A phenylalanine on a strand of the target, a bacterial class I SAM-dependent methyltransferase, sits in this binding site among other hydrophobic residues, with aspartates on the surrounding loops. The starting design is a 65-residue minibinder with two helices and three strands. All structures and outcomes here are computed predictions, and real binding may differ.

Target sequence: MALLHAQVRIVSVESDKNWIAYLKSWKVIDEATKVKRLEFIWVDIGRTGEWGVPLEMEKKSLFPHYSAQVFEKYTDFDVVFIDGRFRVACFLQTLLHCPKHTKILIHDFNNRPFYHKILEFVEFVDTCDTLAEFKIKDNIDKQRLLALYEEYKYIWE

Starting binder sequence: MSRREREERGEVLIPPPGADFFIDGDRDEVILILPPGVTDPELIRRHREAAEKVWEVAKEIARER

Predicted complex (target, then binder):
Amino acid sequence: MALLHAQVRIVSVESDKNWIAYLKSWKVIDEATKVKRLEFIWVDIGRTGEWGVPLEMEKKSLFPHYSAQVFEKYTDFDVVFIDGRFRVACFLQTLLHCPKHTKILIHDFNNRPFYHKILEFVEFVDTCDTLAEFKIKDNIDKQRLLALYEEYKYIWE
Amino acid sequence: MSRREREERGEVLIPPPGADFFIDGDRDEVILILPPGVTDPELIRRHREAAEKVWEVAKEIARER
Repeated sequence: MALLHAQVRIVSVESDKNWIAYLKSWKVIDEATKVKRLEFIWVDIGRTGEWGVPLEMEKKSLFPHYSAQVFEKYTDFDVVFIDGRFRVACFLQTLLHCPKHTKILIHDFNNRPFYHKILEFVEFVDTCDTLAEFKIKDNIDKQRLLALYEEYKYIWE
Repeated sequence: MSRREREERGEVLIPPPGADFFIDGDRDEVILILPPGVTDPELIRRHREAAEKVWEVAKEIARER
């Protein structure tokens, strides 16, 4: 008999405090935060509108925090799911900080050609509808990765 | 990563629905959380399928490690 008790730990990066409060109004979510299976990391990028779109362009200097702030605290992730704002920037930061075993899943990848610059750093593994799964390549040119991050770190799309 | 259902480029003032999911590994469950009043079956299906795929990938990694 093999007893597998895997504790899933989730770190959720959110830019909207009201959305965090709504999620915590669910009993299962509130309980998960209390036992530390789930942690919300709020990232201040100014006011956000529909779909988390940043509304305050004068706060542009804060925008890179959305993709980078979580990695100041944690880097050892098994799975990174990217479905919010700044998806290319989030992908590049994941490549920079996470171990090579990390799987990266991006929602709505296949229908967005400007995401395709990331393909040089990953191997395609699978797709489910518009969700794409990637494996990090063994050899990554970190200088090129950093250059691409500087290009994309302000692009909220 | 914050998940909002925002793949559409809208200038509409009506707030669009966001969606997140939670994975309860102890119960082998995926719990989809939607804003109040979201009923579009295709939207629900797409998010549930994505969440279930994420959980399957996480389980595969756990078995390998």

Every mutation is in the binder. Each variant is made from the running best and compared with it.

## Variant 1

The predicted verdict on proline 16 to leucine with glutamate 49 to arginine is improved binding. Residue 16, on the first strand, largely lets go of target Trp51 as the binder shifts. On the second helix, Glu49 lies near target Asp129, whereas Arg49 rests against target Cys128. Relief of charge repulsion may help, but neither mutation is tested alone. Both are carried forward.

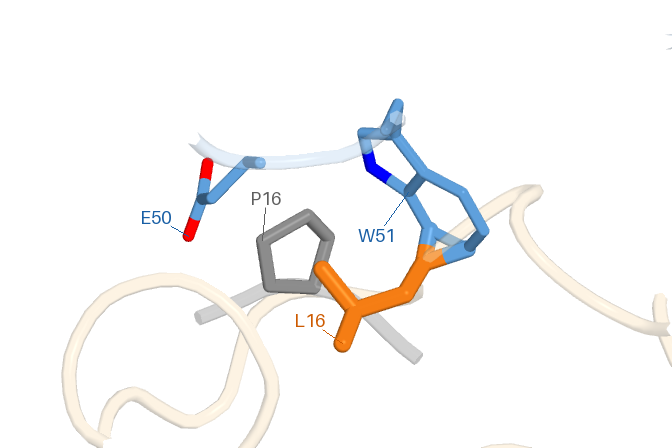
Proline 16 to leucine, with the old side chain gray, the new one orange and target Glu50 and Trp51 blue. These views use one predicted model apiece and draw its polar contacts as dashes; the text goes by what most predictions agree on, which may be fewer bonds.

## Variant 2

Introducing proline 15 to phenylalanine is expected to raise binding greatly. The proline only grazes target Trp51. In a shifted pose, the phenylalanine nestles among target Val13, Val70, Phe71, Phe77 and Val80, and its backbone pairs with target Val79 and Phe81. The ring probably fills a hydrophobic pocket, while the backbone NH that proline lacks allows strand pairing. This becomes the running best.

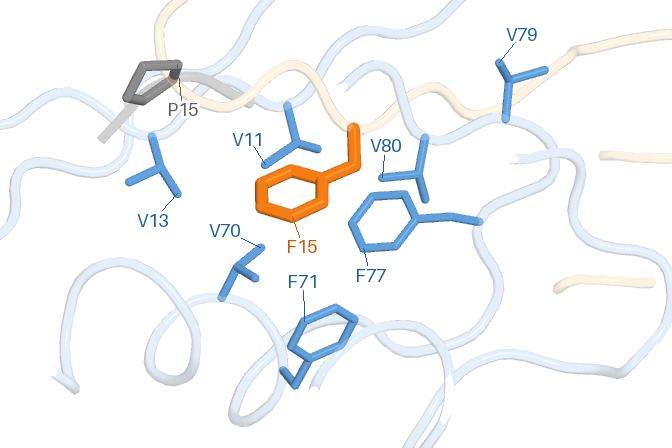
Proline 15 to phenylalanine among target Val13, Val70, Phe71 and Phe77, with the old binder laid onto the new pose.

## Variant 3

The modelled outcome of aspartate 20 to phenylalanine is a loss of binding. This loop residue leaves the like charge of target Asp83 for target Leu23, Ile29, Leu38 and Phe40. That looks favorable locally, but the binder moves and its Arg3 and Arg6 lose polar contacts, which may outweigh the new packing.

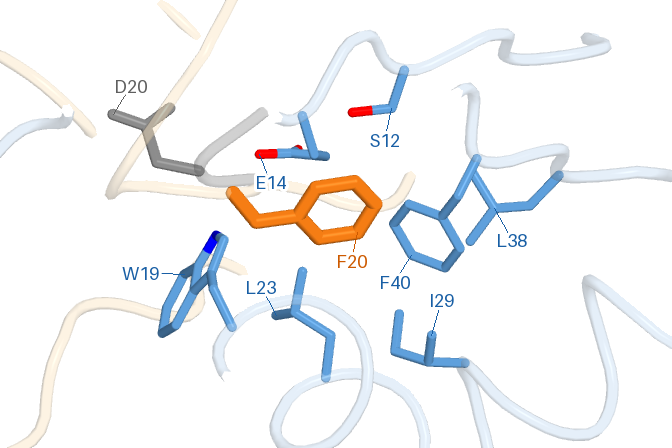
Aspartate 20 to phenylalanine near target Leu23, Ile29, Leu38 and Phe40.

## Variant 4

The computed verdict on arginine 65 to glutamine is unchanged binding. The binder's last residue gives up its salt bridge to target Asp78 and now only brushes it, suggesting that this terminal charge pair contributes little. The running best keeps arginine.

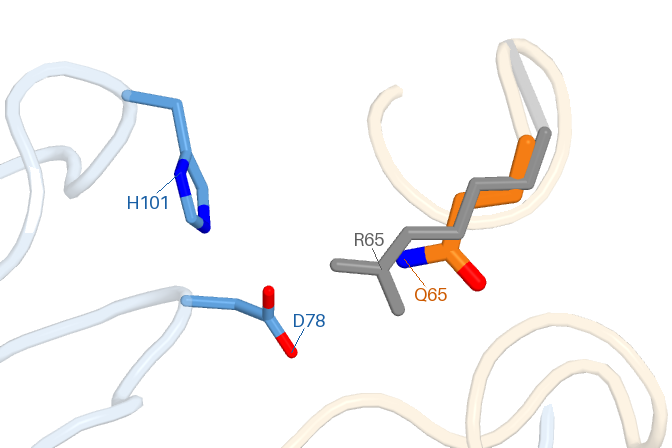
Arginine 65 to glutamine beside target Asp78 and His101.

## Variant 5

Introducing isoleucine 14 to leucine and aspartate 26 to glutamate is predicted to lower binding. The backbone of Ile14 pairs with target Arg9 and Val11, but Leu14 pairs with target Val11 and Val13, so the strand has slipped. Loop residue 26 keeps its salt bridge to target Arg37. Beta-branched isoleucine, well suited to strands, may hold the register better, though its effect is not isolated.

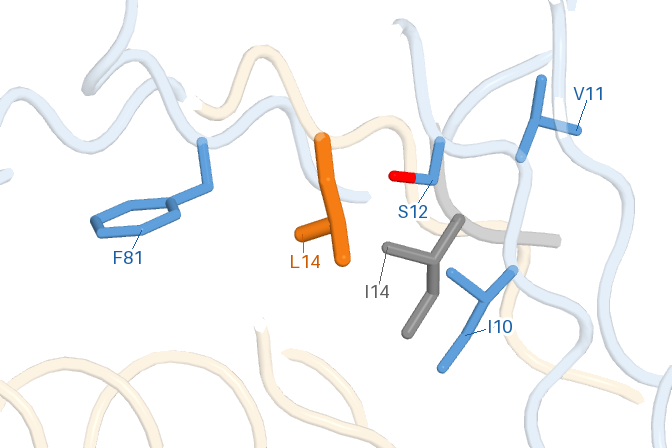
Isoleucine 14 to leucine near target Ile10, Ser12 and Phe81, with the old binder superimposed.

## Variant 6

The expected outcome of alanine 62 to phenylalanine is weaker binding. Near the end of the second helix, the alanine tucks against target Ala6. The phenylalanine instead meets target Asp78 in an altered pose, perhaps because the original space cannot take a ring.

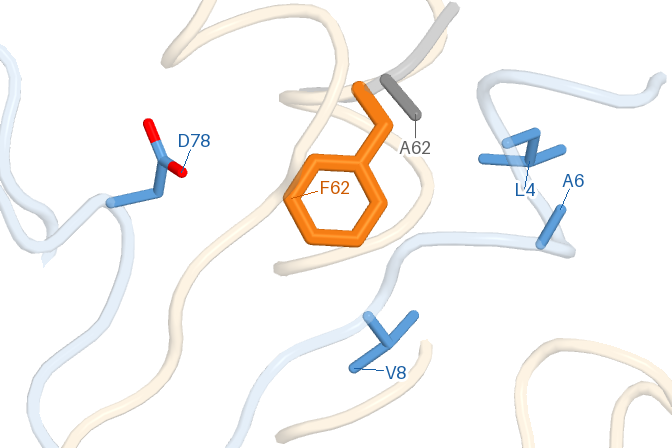
Alanine 62 to phenylalanine beside target Ala6 and Asp78.

## Variant 7

The predicted verdict on phenylalanine 21 to leucine is greatly reduced binding. Both side chains reach target Phe81 from the second strand, but with leucine the binder shifts and its first helix loses hydrogen bonds to target His101 and Asp76. Contact between aromatic rings may anchor the pose in a way leucine cannot.

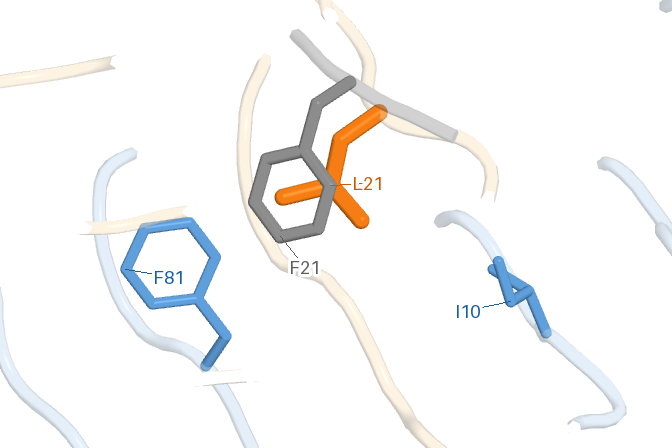
Phenylalanine 21 to leucine beside target Ile10 and Phe81.

## Variant 8

Introducing isoleucine 14 to glutamate and arginine 65 to asparagine is expected to lower binding sharply. Residue 14 loses its strand pairing and its packing against target Val8 and Val79, the pose changes, and residue 65 loses its salt bridge. Since that bridge appears dispensable in variant 4, the likelier cause is a charge placed at a hydrophobic position.

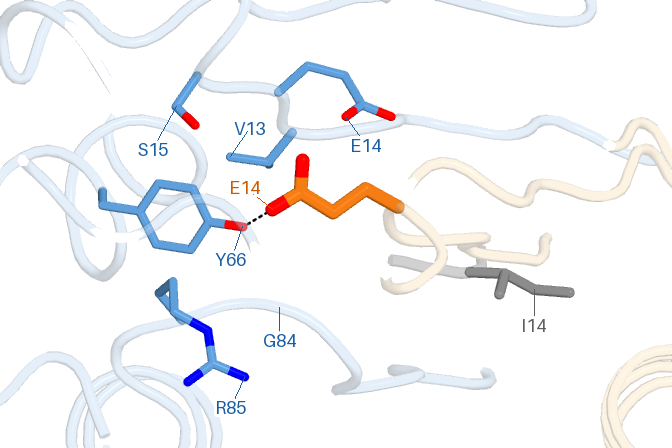
Isoleucine 14 to glutamate near target Gly84 and Arg85, with the old binder superimposed.

## Variant 9

The modelled outcome of arginine 3 to serine with aspartate 24 to tyrosine is no real change in binding. Residue 3 trades a hydrogen bond to target His101 for contact with target Asp76. Residue 24, previously at the fringe, now lies against target Ile10, Val28, Ile29, Ala32 and Leu38. The effects may cancel or both be small, and neither mutation is kept.

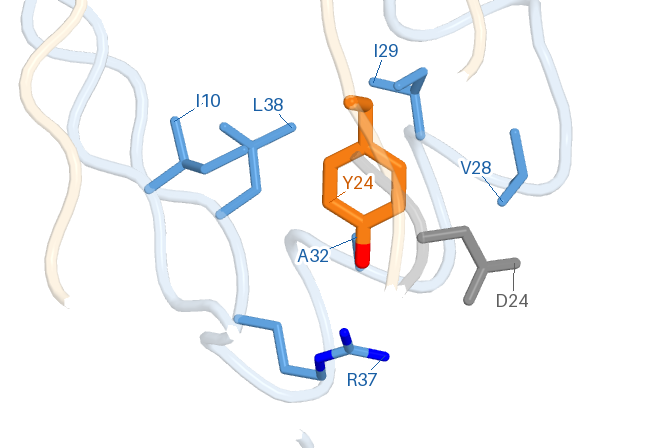
Aspartate 24 to tyrosine among target Ile10, Val28, Ile29 and Leu38, with the old binder superimposed.

## Variant 10

The computed verdict on glycine 18 to arginine with glycine 25 to glutamine is unchanged binding. Arg18 keeps the backbone bond to target Val13 and reaches target Trp19, Trp51 and Gly84, while Gln25 engages target Gln7, Val8 and Arg37. Neighboring binder residues 17 and 26 lose hydrogen bonds, possibly offsetting these additions. Both glycines stay.

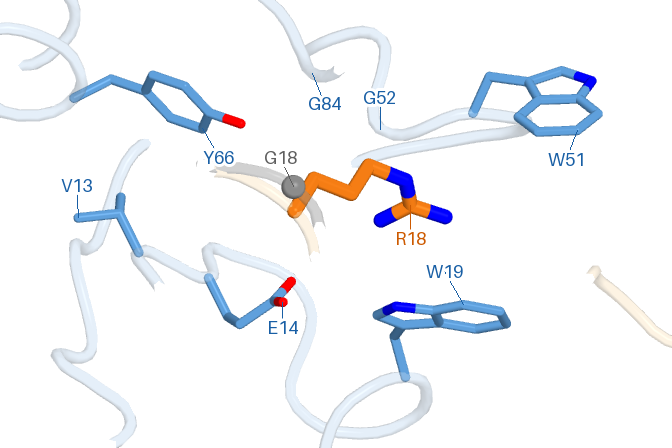
Glycine 18 to arginine near target Val13, Trp19 and Trp51.

## Variant 11

Introducing leucine 16 to tyrosine and alanine 62 to leucine is predicted to lower binding. Tyr16 retains the leucine's contacts, including target Ile10 and Phe81. Residue 62 moves from target Ala6 to Gln7, and binder Asp26 loses its salt bridge. Either larger side chain might crowd the interface, but the contacts do not show which.

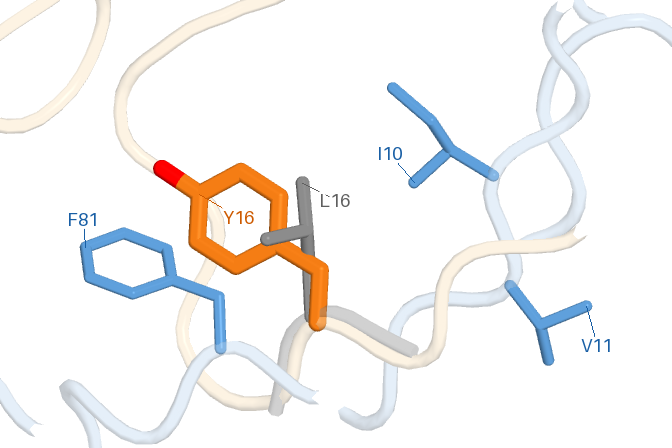
Leucine 16 to tyrosine beside target Ile10, Val11 and Phe81.

## Variant 12

The expected outcome of isoleucine 23 to leucine is a loss of binding. This second-strand side chain switches from target Val8 to Ile10, and binder Asp26 loses its hydrogen bond to target Gln7. The two isomers are similarly hydrophobic, so shape or strand preference probably matters.

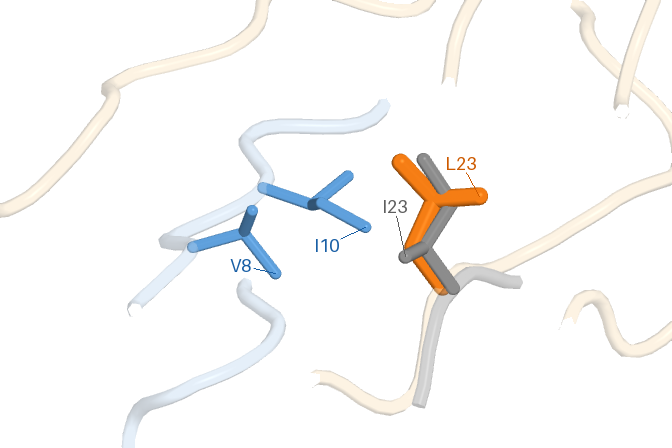
Isoleucine 23 to leucine beside target Val8 and Ile10.

## Variant 13

The predicted verdict on arginine 6 to asparagine with isoleucine 14 to leucine is reduced binding. Arg6 forms salt bridges from the first helix to target Asp76 and Asp78, whereas the short, neutral asparagine finds no lasting partner. Leu14 slips along the target strand as in variant 5. The repeat points toward leucine, though the lost bridges may contribute.

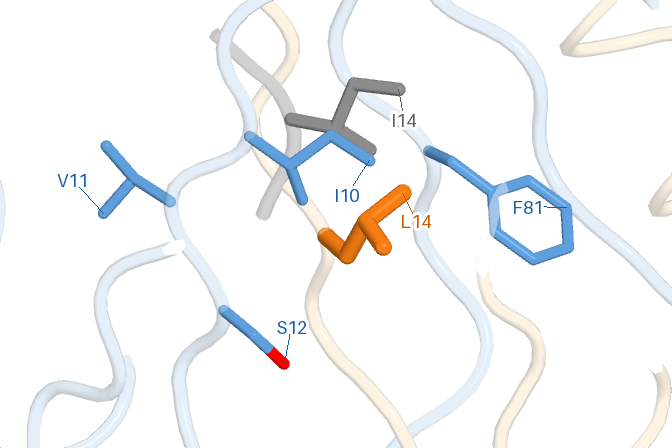
Isoleucine 14 to leucine near target Ile10, Val11 and Phe81, with the old binder superimposed.

## Variant 14

Introducing alanine 19 to glutamine is expected to leave binding intact. This loop residue keeps its backbone hydrogen bonds to target Glu14 and Trp19 and gains a hydrogen bond to target Ser12. That may merely replace bonding to water, and the mutation is not kept.

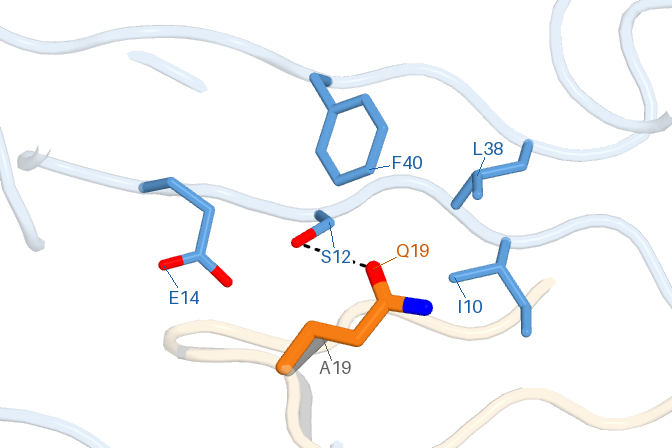
Alanine 19 to glutamine near target Ser12 and Glu14.

## Variant 15

The modelled outcome of proline 17 to alanine with aspartate 26 to glutamate is a gain in binding. Residue 17 gives up packing against target Tyr66 and Cys90, but its backbone now bonds to target Phe81 and Asp83 as well as Gly84. Glu26 keeps the salt bridge to target Arg37. Extended strand pairing is a plausible reason, although neither mutation is isolated. Both enter the running best.

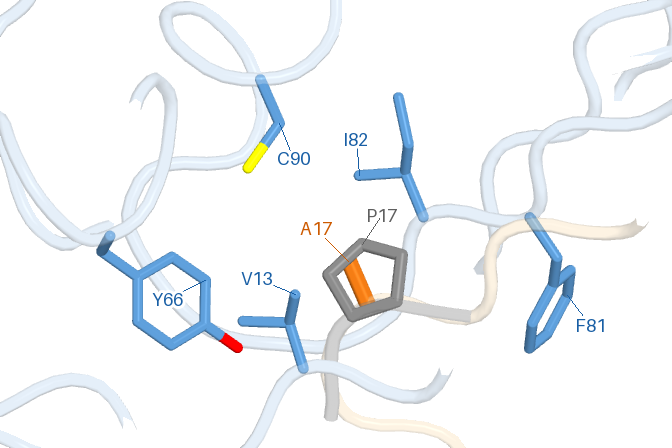
Proline 17 to alanine near target Tyr66, Phe81 and Cys90.

## Variant 16

The computed verdict on alanine 17 to isoleucine with alanine 50 to arginine is unchanged binding. Ile17 preserves the backbone bonds and adds packing against target Tyr66, Ile82 and Cys90. Residue 50 leaves target Phe81 for polar contacts with target Asp83 and His107, while binder Arg45 loses its bridge to target Asp129. Gains and losses may balance, and both alanines stay.

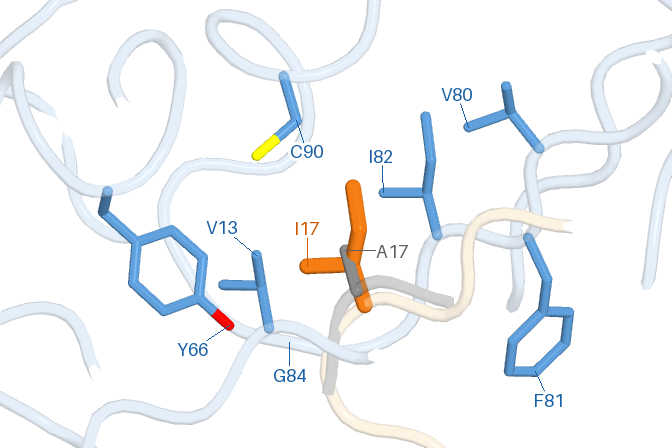
Alanine 17 to isoleucine among target Tyr66, Ile82 and Cys90.

## Variant 17

Introducing leucine 16 to tyrosine and tryptophan 55 to methionine is predicted to lower binding greatly. The binder shifts, and residue 16 leaves target Ile10 and Phe81 for the target's acidic Glu14 and Asp83. Trp55 covers target Ala6 and Val8, whereas Met55 makes no consistent contact. Tyr16 stays in place in variant 11, so losing the tryptophan may be what dislodges it.

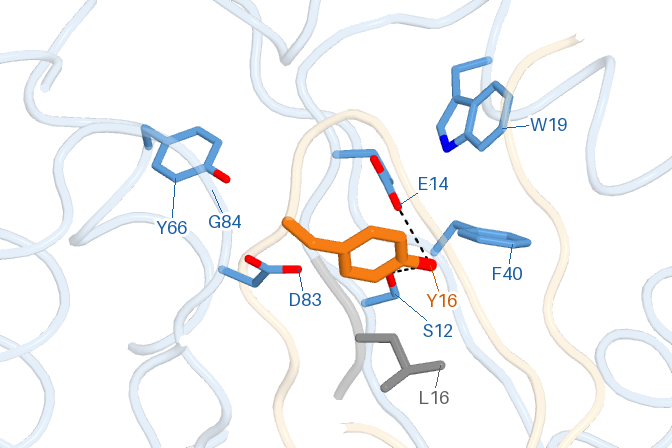
Leucine 16 to tyrosine near target Glu14, Tyr66 and Asp83, with the old binder superimposed.

## Variant 18

The expected outcome of phenylalanine 21 to glutamine with leucine 34 to isoleucine is weaker binding. Gln21 still touches target Phe81, but binder Ala50 no longer does, and residue 34 remains peripheral. The missing ring is the likely cause, though the contacts do not clearly explain why this costs less than leucine at position 21.

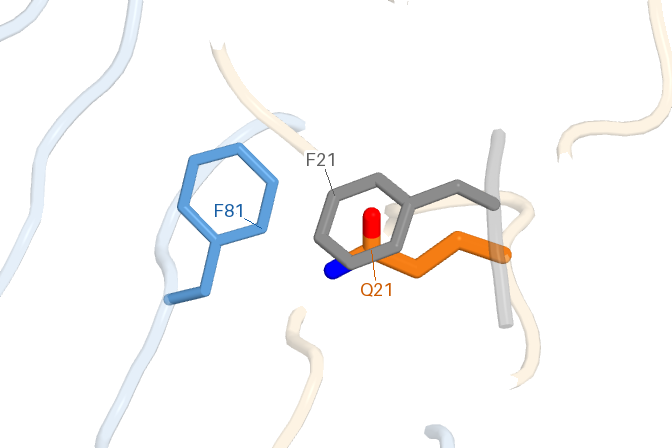
Phenylalanine 21 to glutamine beside target Phe81.

## Variant 19

The predicted verdict on phenylalanine 15 to proline with leucine 16 to alanine is greatly reduced binding. The strand slides, taking residue 15 out of its pocket toward target Tyr66, Ile82 and Cys90, while residue 16 loses its packing against target Ile10 and Phe81. This mirrors variant 2, although the alanine may add to the loss.

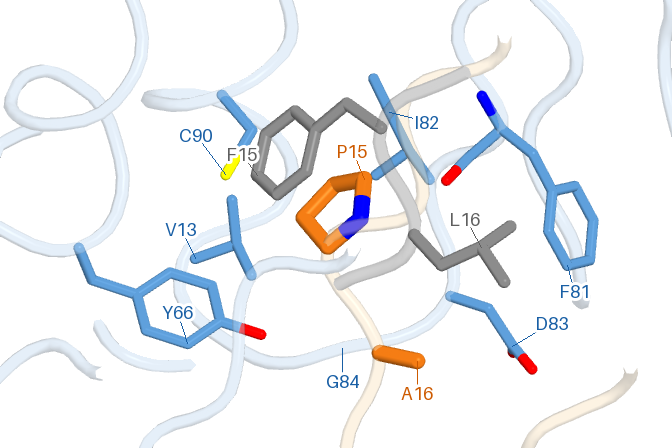
Phenylalanine 15 to proline and leucine 16 to alanine near target Val13, Tyr66 and Phe81, with the old binder superimposed.

## What the target favors

The overall best is variant 15, predicted to bind far better than the start. It carries Phe15, Leu16, Ala17, Glu26 and Arg49.

Final binder sequence: MSRREREERGEVLIFLAGADFFIDGERDEVILILPPGVTDPELIRRHRRAAEKVWEVAKEIARER

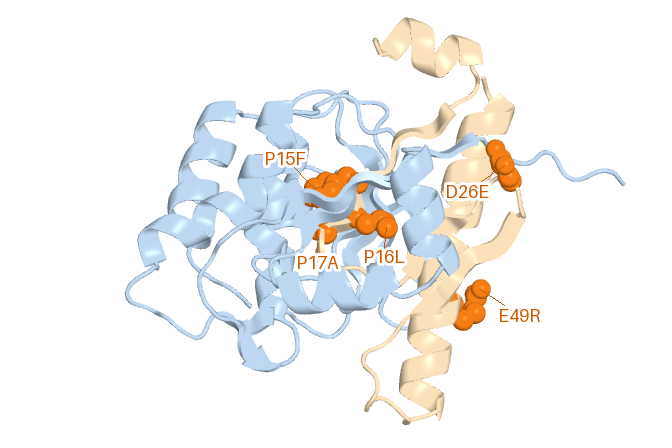
The final complex, with the target pale blue, the binder pale orange and side chains that differ from the start as orange spheres.

The predictions favor a binder whose residues 12 to 18 pair with the target's backbone on both sides, along Gln7 to Val13 and Asp78 to Gly84. That strand does best with isoleucine at 14, an aromatic anchor at 15, leucine at 16 and a free backbone NH at 17. Around it, they favor an aromatic ring at 21 against target Phe81, isoleucine at 23 and tryptophan at 55 against target Val8, and a small residue at 62. Basic residues on the binder's helices complement the target's aspartates.

The predictions argue against proline at 15, a negative charge at 14, leucine in place of the isoleucines at 14 and 23, and bulky rings at 20 or 62. Extra side-chain contacts alone bring little predicted benefit, and keeping the strand paired and in register appears to matter more.